The target was a STAS/SEC14 domain-containing protein from Maricaulis.

Target sequence: MPVILEAGSPASLLLVRFSGTLAPDGAAEDLARISEESAGYSALLADWREAEIALSTIEFMSLTDDWFRMPAARLKAAHIFHAERHKDQAMLFQTKGFLVGGQFRVFSEYGEARSWLDAWTGPRA

Starting nanobody (numbered sequentially along the chain): QVQLQESGGGLVQAGGSLRLSCAVSGIKVKDNFMYWYRQAPGKQRELVAIITTSGTPDYADSAKGRFTISRDNTKNTVYLQMDNLKPEDTAVYYCNAENGVNLYWGQGTQVTVSS

Predicted structure:
Amino acid sequence: MPVILEAGSPASLLLVRFSGTLAPDGAAEDLARISEESAGYSALLADWREAEIALSTIEFMSLTDDWFRMPAARLKAAHIFHAERHKDQAMLFQTKGFLVGGQFRVFSEYGEARSWLDAWTGPRA
Amino acid sequence: QVQLQESGGGLVQAGGSLRLSCAVSGIKVKDNFMYWYRQAPGKQRELVAIITTSGTPDYADSAKGRFTISRDNTKNTVYLQMDNLKPEDTAVYYCNAENGVNLYWGQGTQVTVSS
């Protein structure tokens, strides 16, 4: 699956854009690559809006559980899902992340996600 | 007060059928992901079936082709139709509801499948 990873502005932000089909074969490998790349970043913005999520509900739930066990899930993160095509996935992702207690939020609009991410000024150790 | 109350469990012979019900109050089933889980003696609780807020069902491999999750939004109730039951389906079955901020569990109902 095409996953585009790049440093954002500021350079401590990792931008992730999903631009193809997320299928059962390869989905876990894609997440592992994102988590590995996230080392050295302090925040993450993941844009899922162009993704075709070709996973069953339970497959996506399992993938989401795997994600929230990875180091990348501890970063402050904004996740952007398509408001209509991804409604169930967005809710599932939000529910699973609630149990982690992390600094993440789910959006359907880039501008809102970016504003929320930029406004966060939590302490740095 | 949110309550999830399972019913319909019992003893059944292998090959038989049962229908479990989860009556819900305090929240709306249409606004939550609704799940059936089960836990056999000495085992971890495992997912059996899910129905999404849009009404889309999905099943664990052990349940596919034999079990059907459904809901009735008017009665605010979720069902699990279990057909062709096997002794390995013996477990306590739990209803679970999740939304983006809360999760809720029922008390469970015992299903026992005899040889």

All structures and outcomes below were computed rather than measured, and may not reflect real binding.

## Round 1

The p.Asp58Trp and p.Gly100Leu variant was predicted to bind far worse and was dropped. It could not be placed reliably on the target. In the starting binder, Asp58 in CDR2 had hydrogen-bonded to target Ser56 and the backbone of Thr57 and Ile58, while Gly100 in CDR3 had made a backbone hydrogen bond to target Thr95. A bulky indole probably could not replace the carboxylate's bonds.

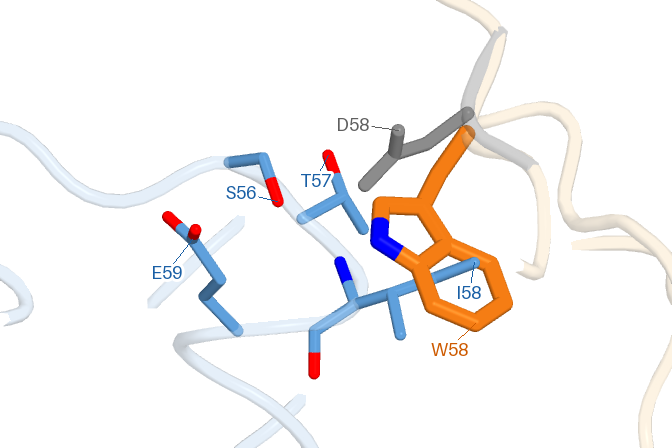
The p.Asp58Trp variant is overlaid on the earlier pose near target Ser56, Thr57 and Ile58, with the old side chain gray, the new one orange and target residues blue. These views use one predicted model apiece and draw its polar contacts as dashes; the discussion ignores those that don't recur across predictions.

## Round 2

With p.Phe33His, p.Tyr35Asp and p.Gly100Tyr, the binder was expected to grip the target far worse, and the starting design was kept. No dependable pose emerged. In CDR1, Phe33 had rested against target Asp88, Met91 and Leu92, and Tyr35 against Met61. A short, charged aspartate was plausibly a poor partner for that methionine.

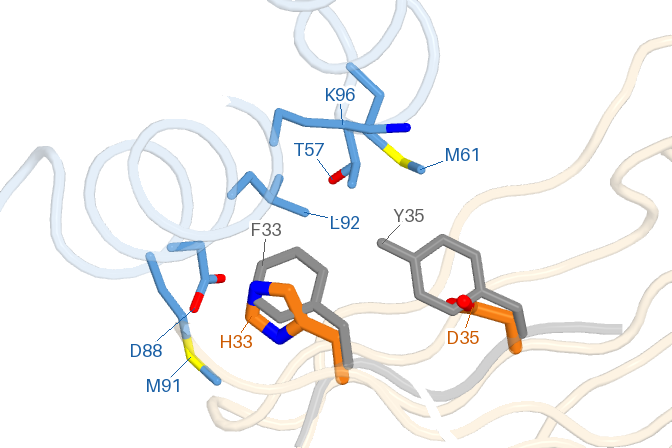
Substitutions p.Phe33His and p.Tyr35Asp are shown with target Met61, Asp88, Met91 and Leu92.

## Round 3

What p.Asp31Lys and p.Ile50Gly did to predicted binding was reduce it sharply, so neither was retained. The binder's position became uncertain. Its Asp31 had only grazed target Met91, but Ile50 in CDR2 had lain against target Thr57 and Ile58. Removing that side chain may have left a cavity and loosened the strand.

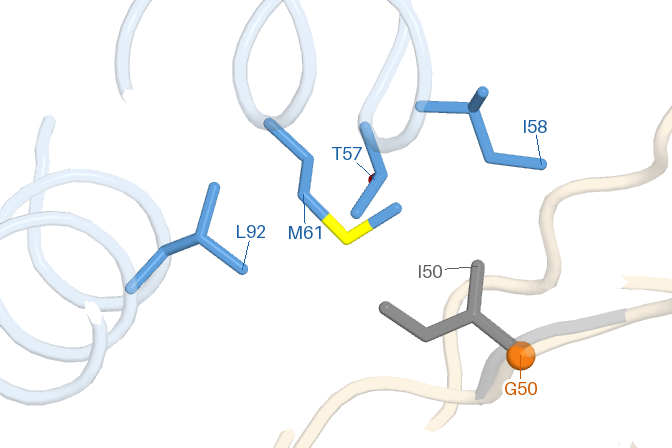
The p.Ile50Gly variant is overlaid on the earlier pose near target Thr57, Ile58 and Met61.

## Round 4

Three changes were made to the binder: p.Ser54Asp, p.Glu98Lys and p.Gly100Asn. The predicted outcome was a steep decline, without a reliable pose, and the starting design stood. Binder Ser54 had hydrogen-bonded to target Asp88, and binder Glu98 had formed a salt bridge with target Lys96. Both pairs now carried like charges, which could have repelled each other.

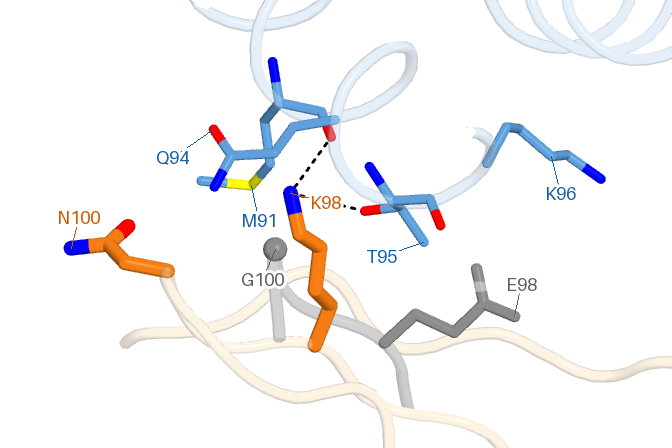
Substitutions p.Glu98Lys and p.Gly100Asn are shown with target Gln94, Thr95 and Lys96.

## Round 5

For p.Phe33His and p.Leu103Ala, the computed result was tighter binding, and this variant became the best design so far. Binder His33 kept the phenylalanine's contacts with target Asp88, Met91 and Leu92 and added a hydrogen bond to the Asp88 backbone. Ala103 in CDR3 still reached target Leu99. Binder Gly100 gained a backbone hydrogen bond to target Gln94, while the salt bridge to target Lys96 was lost. A ring able to hydrogen-bond may have suited this partly polar patch, although the two substitutions were not tested separately.

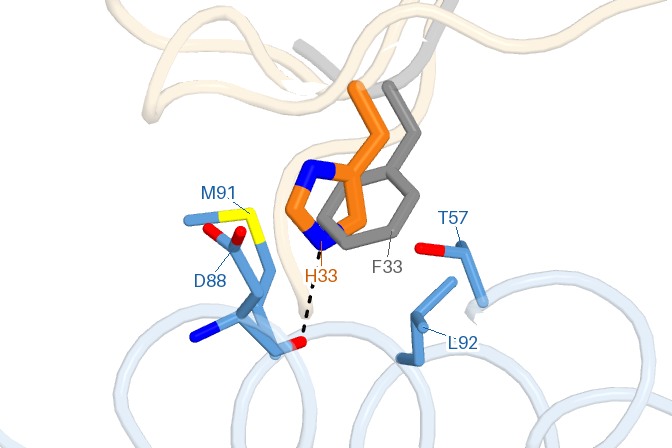
Substitution p.Phe33His is shown with target Asp88, Met91 and Leu92.

## Round 6

The p.Ile50Val, p.Thr52Leu and p.Gly100Phe variant was predicted to bind worse than the round 5 design and was set aside. Binder Val50 touched target Ile58 but no longer Thr57. Leu52, lacking a hydroxyl, lost the hydrogen bond to target Asp88, though binder Thr56 gained one. Phe100 traded backbone hydrogen bonds for packing against target Gln94 and Thr95, and binder His33 moved from target Asp88 and Met91 to Thr95. These exchanges did not single out a cause.

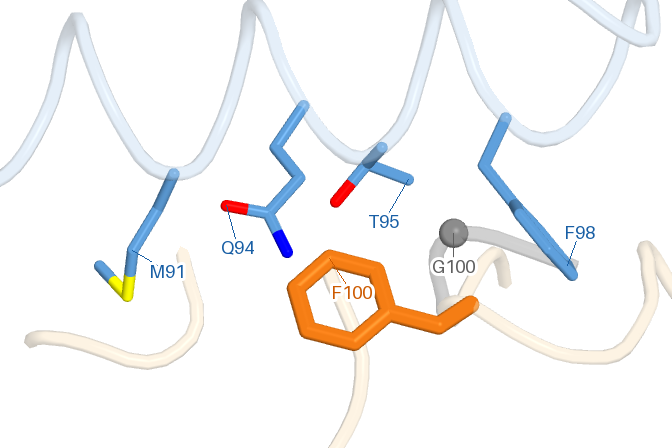
Substitution p.Gly100Phe is shown near target Gln94, Thr95 and Phe98, with the old binder overlaid on the new pose.

## Round 7

With p.Asn32Tyr, p.Gly100Met and p.Val101Arg, the modelled grip was far weaker, and none was kept. Binder residue 32 had no stable target contact in either form. Met100 lay against target Gln94 and Phe98 but lacked the glycine's backbone hydrogen bonds, and Arg101 only brushed target Leu99. Binder His33 and Thr53 both lost hydrogen bonds to target Asp88. A new bond from binder Thr56 to that residue and the restored salt bridge apparently did not compensate.

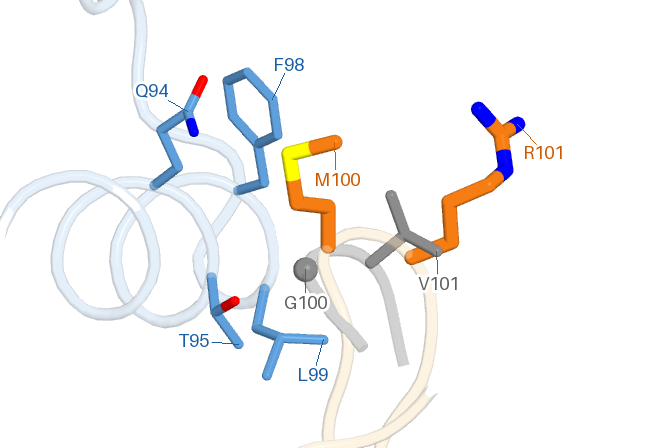
Substitutions p.Gly100Met and p.Val101Arg are shown near target Gln94, Phe98 and Leu99, with the old binder overlaid on the new pose.

## Round 8

The effect of p.His33Gly, p.Ser54Ile and p.Asp58Asn on predicted binding was to reduce it greatly, so the round 5 design remained. No trustworthy pose was obtained. Glycine removed the binder's ring over target Met91 and Leu92, and isoleucine removed a hydroxyl bonded to target Asp88. Neutral asparagine was probably a weaker acceptor than aspartate for the target backbone at Thr57 and Ile58.

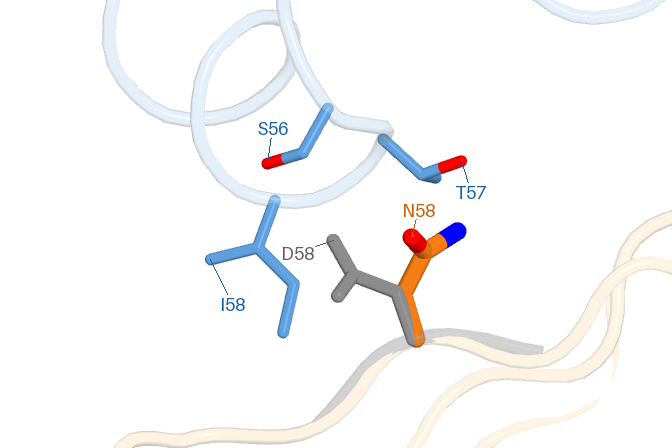
The p.Asp58Asn variant is overlaid on the earlier pose near target Ser56, Thr57 and Ile58.

## Round 9

The binder received p.Tyr59Ser, p.Glu98Trp and p.Asn99Glu. The expected outcome was a large decline, with no settled pose, and the variant was discarded. Binder Glu98 had rested on target Thr95, while Tyr59 had made marginal contact with target Ile58, and Asn99 with Met91 and Thr95. Tryptophan may have crowded the target helix, or the relocated negative charge may have been unwelcome near Met91.

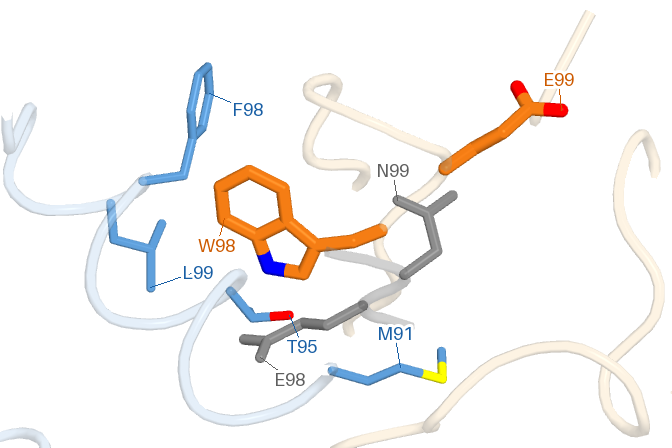
Substitutions p.Glu98Trp and p.Asn99Glu are shown with target Met91, Thr95, Phe98 and Leu99.

## Round 10

For p.Asp58Asn, p.Tyr59His and p.Ala103Phe, computed binding was much weaker, and none was carried forward. The binder could not be positioned with confidence. As in round 8, it had lost the carboxylate facing target Ser56, Thr57 and Ile58. A phenyl ring may also have been too large where binder Ala103 had met target Leu99.

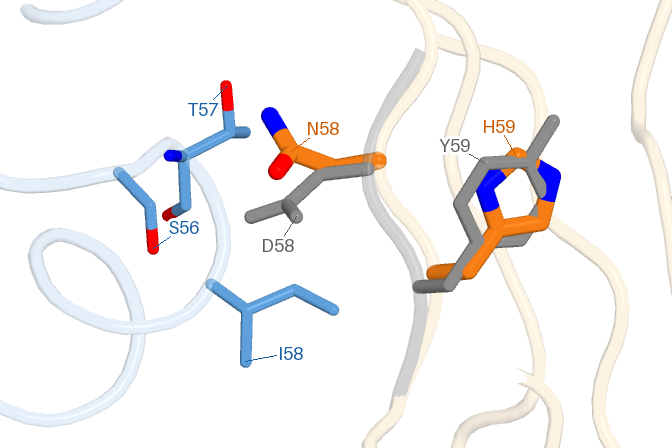
The variant with p.Asp58Asn and p.Tyr59His is overlaid on the earlier pose near target Ser56, Thr57 and Ile58.

## Round 11

The p.Ile50Val, p.Ser54Thr and p.Gly100Phe variant was predicted to bind far worse and was rejected. Binder Val50 kept both contacts with target Thr57 and Ile58. Thr54 touched target Asp88 and retained the side-chain hydrogen bond to it, but lost the backbone one. Phe100 lay against target Met91 and Gln94, and binder Asn99 took over the backbone bond to target Thr95. These modest shifts did not explain so large a drop.

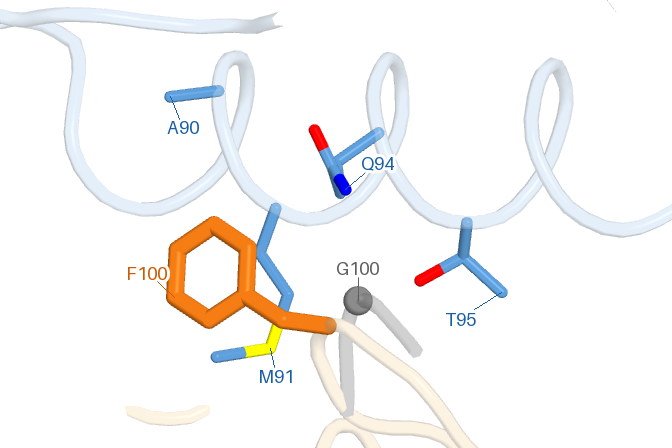
Substitution p.Gly100Phe is shown with target Ala90, Met91, Gln94 and Thr95.

## Round 12

With p.Asp31Glu, p.Tyr59Gly and p.Glu98Gln, the binder was expected to hold the target far less well, and the round 5 design was kept. The contacts offered no explanation: binder residues 31 and 59 still skimmed target Met91 and Ile58, respectively, and Gln98 still rested on target Thr95. Replacing a tyrosine with glycine may have destabilized the binder itself.

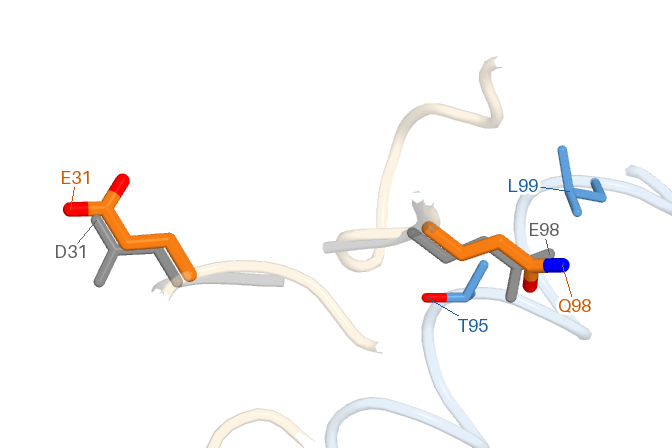
Substitutions p.Glu98Gln and p.Asp31Glu are shown with target Thr95 and Leu99.

## Round 13

What p.Asp31Asn and p.Asn32Phe did to modelled binding was reduce it, and both were dropped. In CDR1, residue 31 remained at the fringe of target Met91, and residue 32 still had no lasting contact. The losses lay in CDR3, where Gly100 gave up its bond to target Gln94 and Ala103 left target Leu99, suggesting an indirect effect.

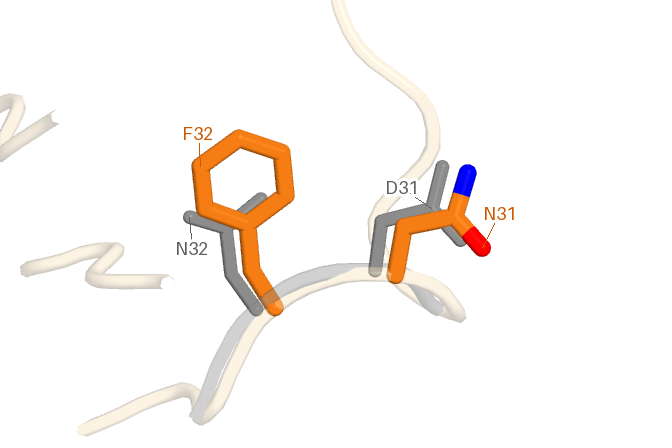
Substitutions p.Asp31Asn and p.Asn32Phe are shown, with no target residue close enough to be drawn.

## Round 14

Two changes were made, p.Gly100Phe and p.Asn102Ala. The predicted outcome was a decline, and neither was adopted. Binder Phe100 covered target Gln94, Thr95 and Phe98 at the expense of its backbone hydrogen bonds, while residue 102 stayed peripheral. Binder His33 turned from target Asp88 to Thr95, and binder Thr52 stopped packing against Asp88. The added ring contacts and a new bond from binder Thr56 to Asp88 seemingly did not repay these losses.

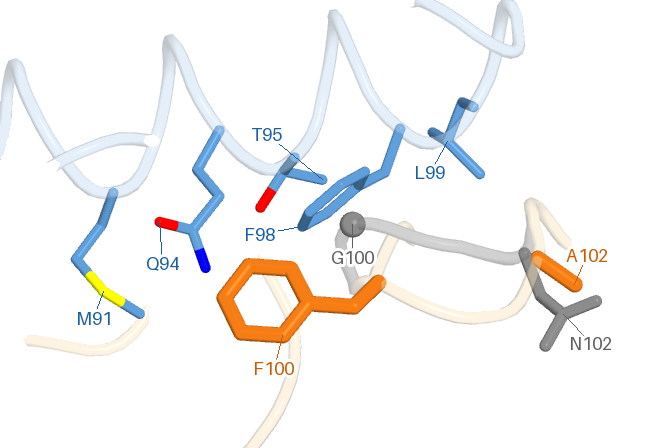
Substitutions p.Gly100Phe and p.Asn102Ala are shown near target Gln94, Thr95, Phe98 and Leu99, with the old binder overlaid on the new pose.

## Round 15

For p.Thr52Leu, p.Gly100Phe and p.Val101Glu, the computed result was tighter binding, making this the best design so far. Binder Phe100 replaced the glycine's backbone bonds with a broad contact across target Met91, Gln94, Thr95 and Phe98. Leu52 lay against target Thr57 and Asp88, with binder Thr56 hydrogen-bonding to Asp88 in its place. Binder His33 again moved to target Thr95, and Glu101 only grazed target Leu99.

The wider burial of the phenyl ring may have helped. However, Leu52 and Phe100 had also appeared together in round 6, so any benefit depended on context. This variant differed from that one in having Ile50 and Glu101.

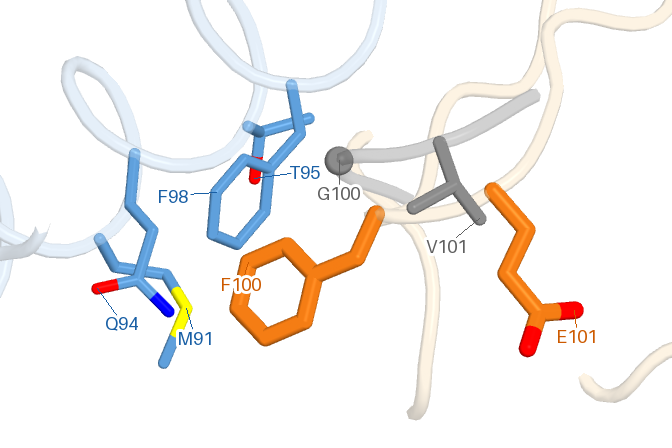
Substitutions p.Gly100Phe and p.Val101Glu are shown near target Met91, Gln94, Thr95 and Phe98, with the old binder overlaid on the new pose.

## Round 16

The p.Lys30Ser, p.Ile50Val and p.Glu98Gly variant was predicted to bind better still and replaced the round 15 design. The pose shifted. Binder Val50 now met target Met61 instead of Thr57 and Ile58, while residue 30 had no stable contact before or after. Gly98 gave up the glutamate's contact with target Leu99 and its salt bridge to Lys96, which had re-formed in the preceding design.

Binder His33 returned to target Asp88 and Met91, regaining its hydrogen bond to the Asp88 backbone, and Phe100 settled among target Lys87, Ala90, Met91 and Val106. The smaller side chains may have allowed this reseating, though Val50 had accompanied predicted declines in rounds 6 and 11.

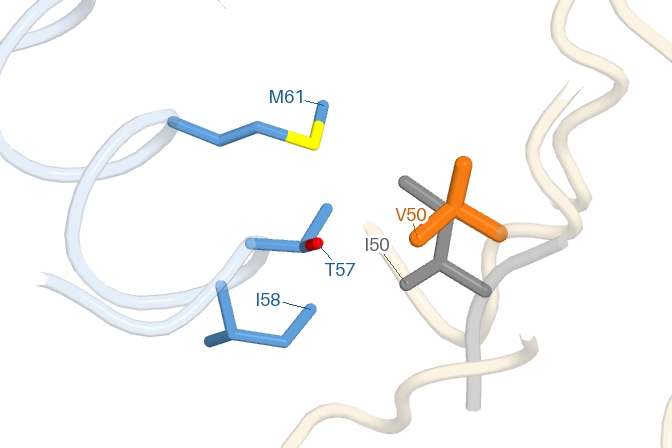
Substitution p.Ile50Val is shown with target Thr57, Ile58 and Met61.

## Round 17

With p.Leu52Phe, p.Asn99Tyr and p.Phe100Leu, the expected grip was far weaker, and the round 16 design stood. No reliable pose was found. Larger rings may have crowded target Asp88 and Met91, which binder Leu52 and Asn99 had touched, respectively. Leucine may also have filled the Phe100 site less completely.

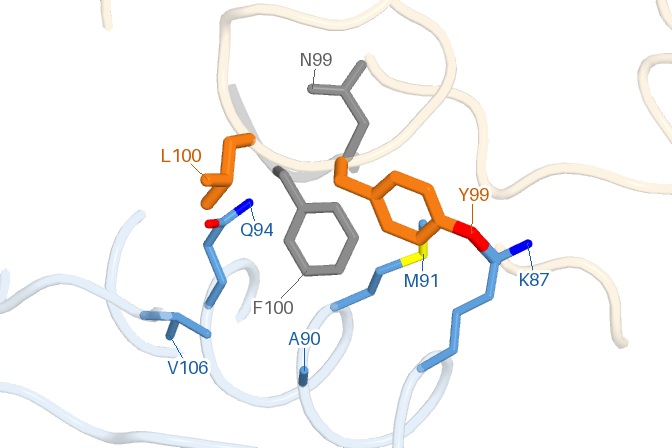
Substitutions p.Phe100Leu and p.Asn99Tyr are shown with target Lys87, Ala90, Met91 and Val106.

## Round 18

The effect of p.Tyr35Lys, p.Leu52Val and p.Phe100Arg on predicted binding was a severe reduction, with an uncertain pose, and all three were discarded. Binder Tyr35 had covered target Met61, Leu92 and Thr95, so both it and Phe100 had occupied largely nonpolar sites. Positive charges probably suited neither, particularly beside target Lys87. The shorter Val52 may also have fallen short of target Asp88.

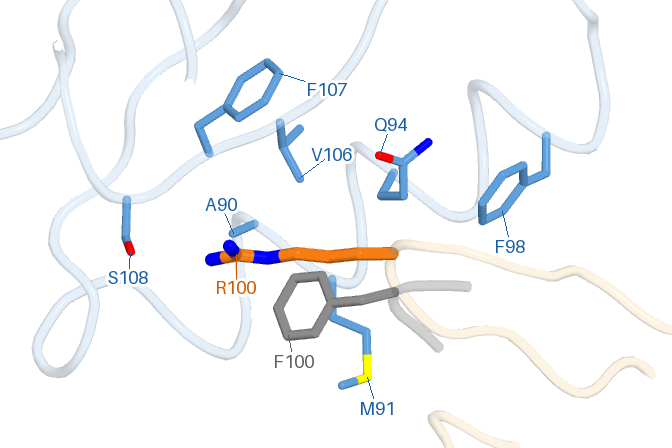
The p.Phe100Arg variant is overlaid on the earlier pose near target Ala90, Met91 and Val106.

## Final design and target preferences

The round 16 design was the best overall, with a confidently modelled interface and far better predicted binding than the start. It carried p.Lys30Ser, p.Phe33His, p.Ile50Val, p.Thr52Leu, p.Glu98Gly, p.Gly100Phe, p.Val101Glu and p.Leu103Ala.

Final sequence: QVQLQESGGGLVQAGGSLRLSCAVSGIKVSDNHMYWYRQAPGKQRELVAVILTSGTPDYADSAKGRFTISRDNTKNTVYLQMDNLKPEDTAVYYCNAGNFENAYWGQGTQVTVSS

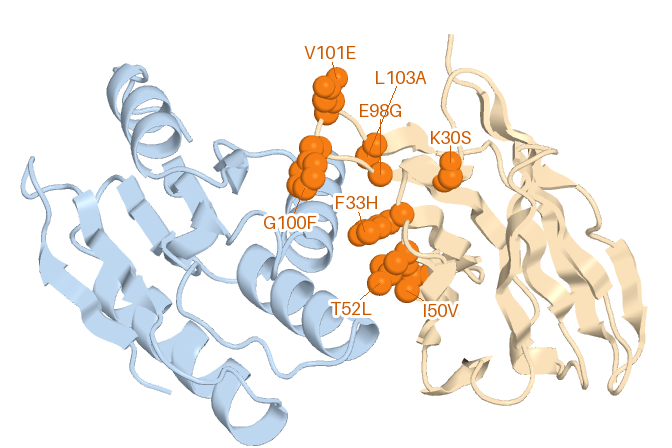
The final complex is shown with the target pale blue, the binder pale orange and side chains that differ from the start as orange spheres.

Because every round combined substitutions, the preferences at individual positions remained inferences. Around target Thr57, Ile58 and Met61, the predictions favored an aspartate at binder position 58 to bond with the backbone, supported by nonpolar Val50 and framework Leu47. Along the helical target surface from Lys87 to Leu99, they favored a hydrogen-bonding ring, binder His33, over Asp88, Met91 and Leu92. Beside it were aromatic Tyr35, aliphatic Leu52, and compact polar Thr53 and Asn99. Given suitable neighbors, including a small residue at 98, they favored binder Phe100 reaching target Ala90, Met91 and Val106. Binder Ala103 and framework Trp105 covered target Leu99, and the salt bridge to target Lys96 appeared dispensable.

The predictions disfavored variants that replaced binder Asp58, Ser54 or Tyr59, introduced a charge at 35 or 100, removed the side chain at 33 or 50, or placed large rings at 52, 98, 99 or 103.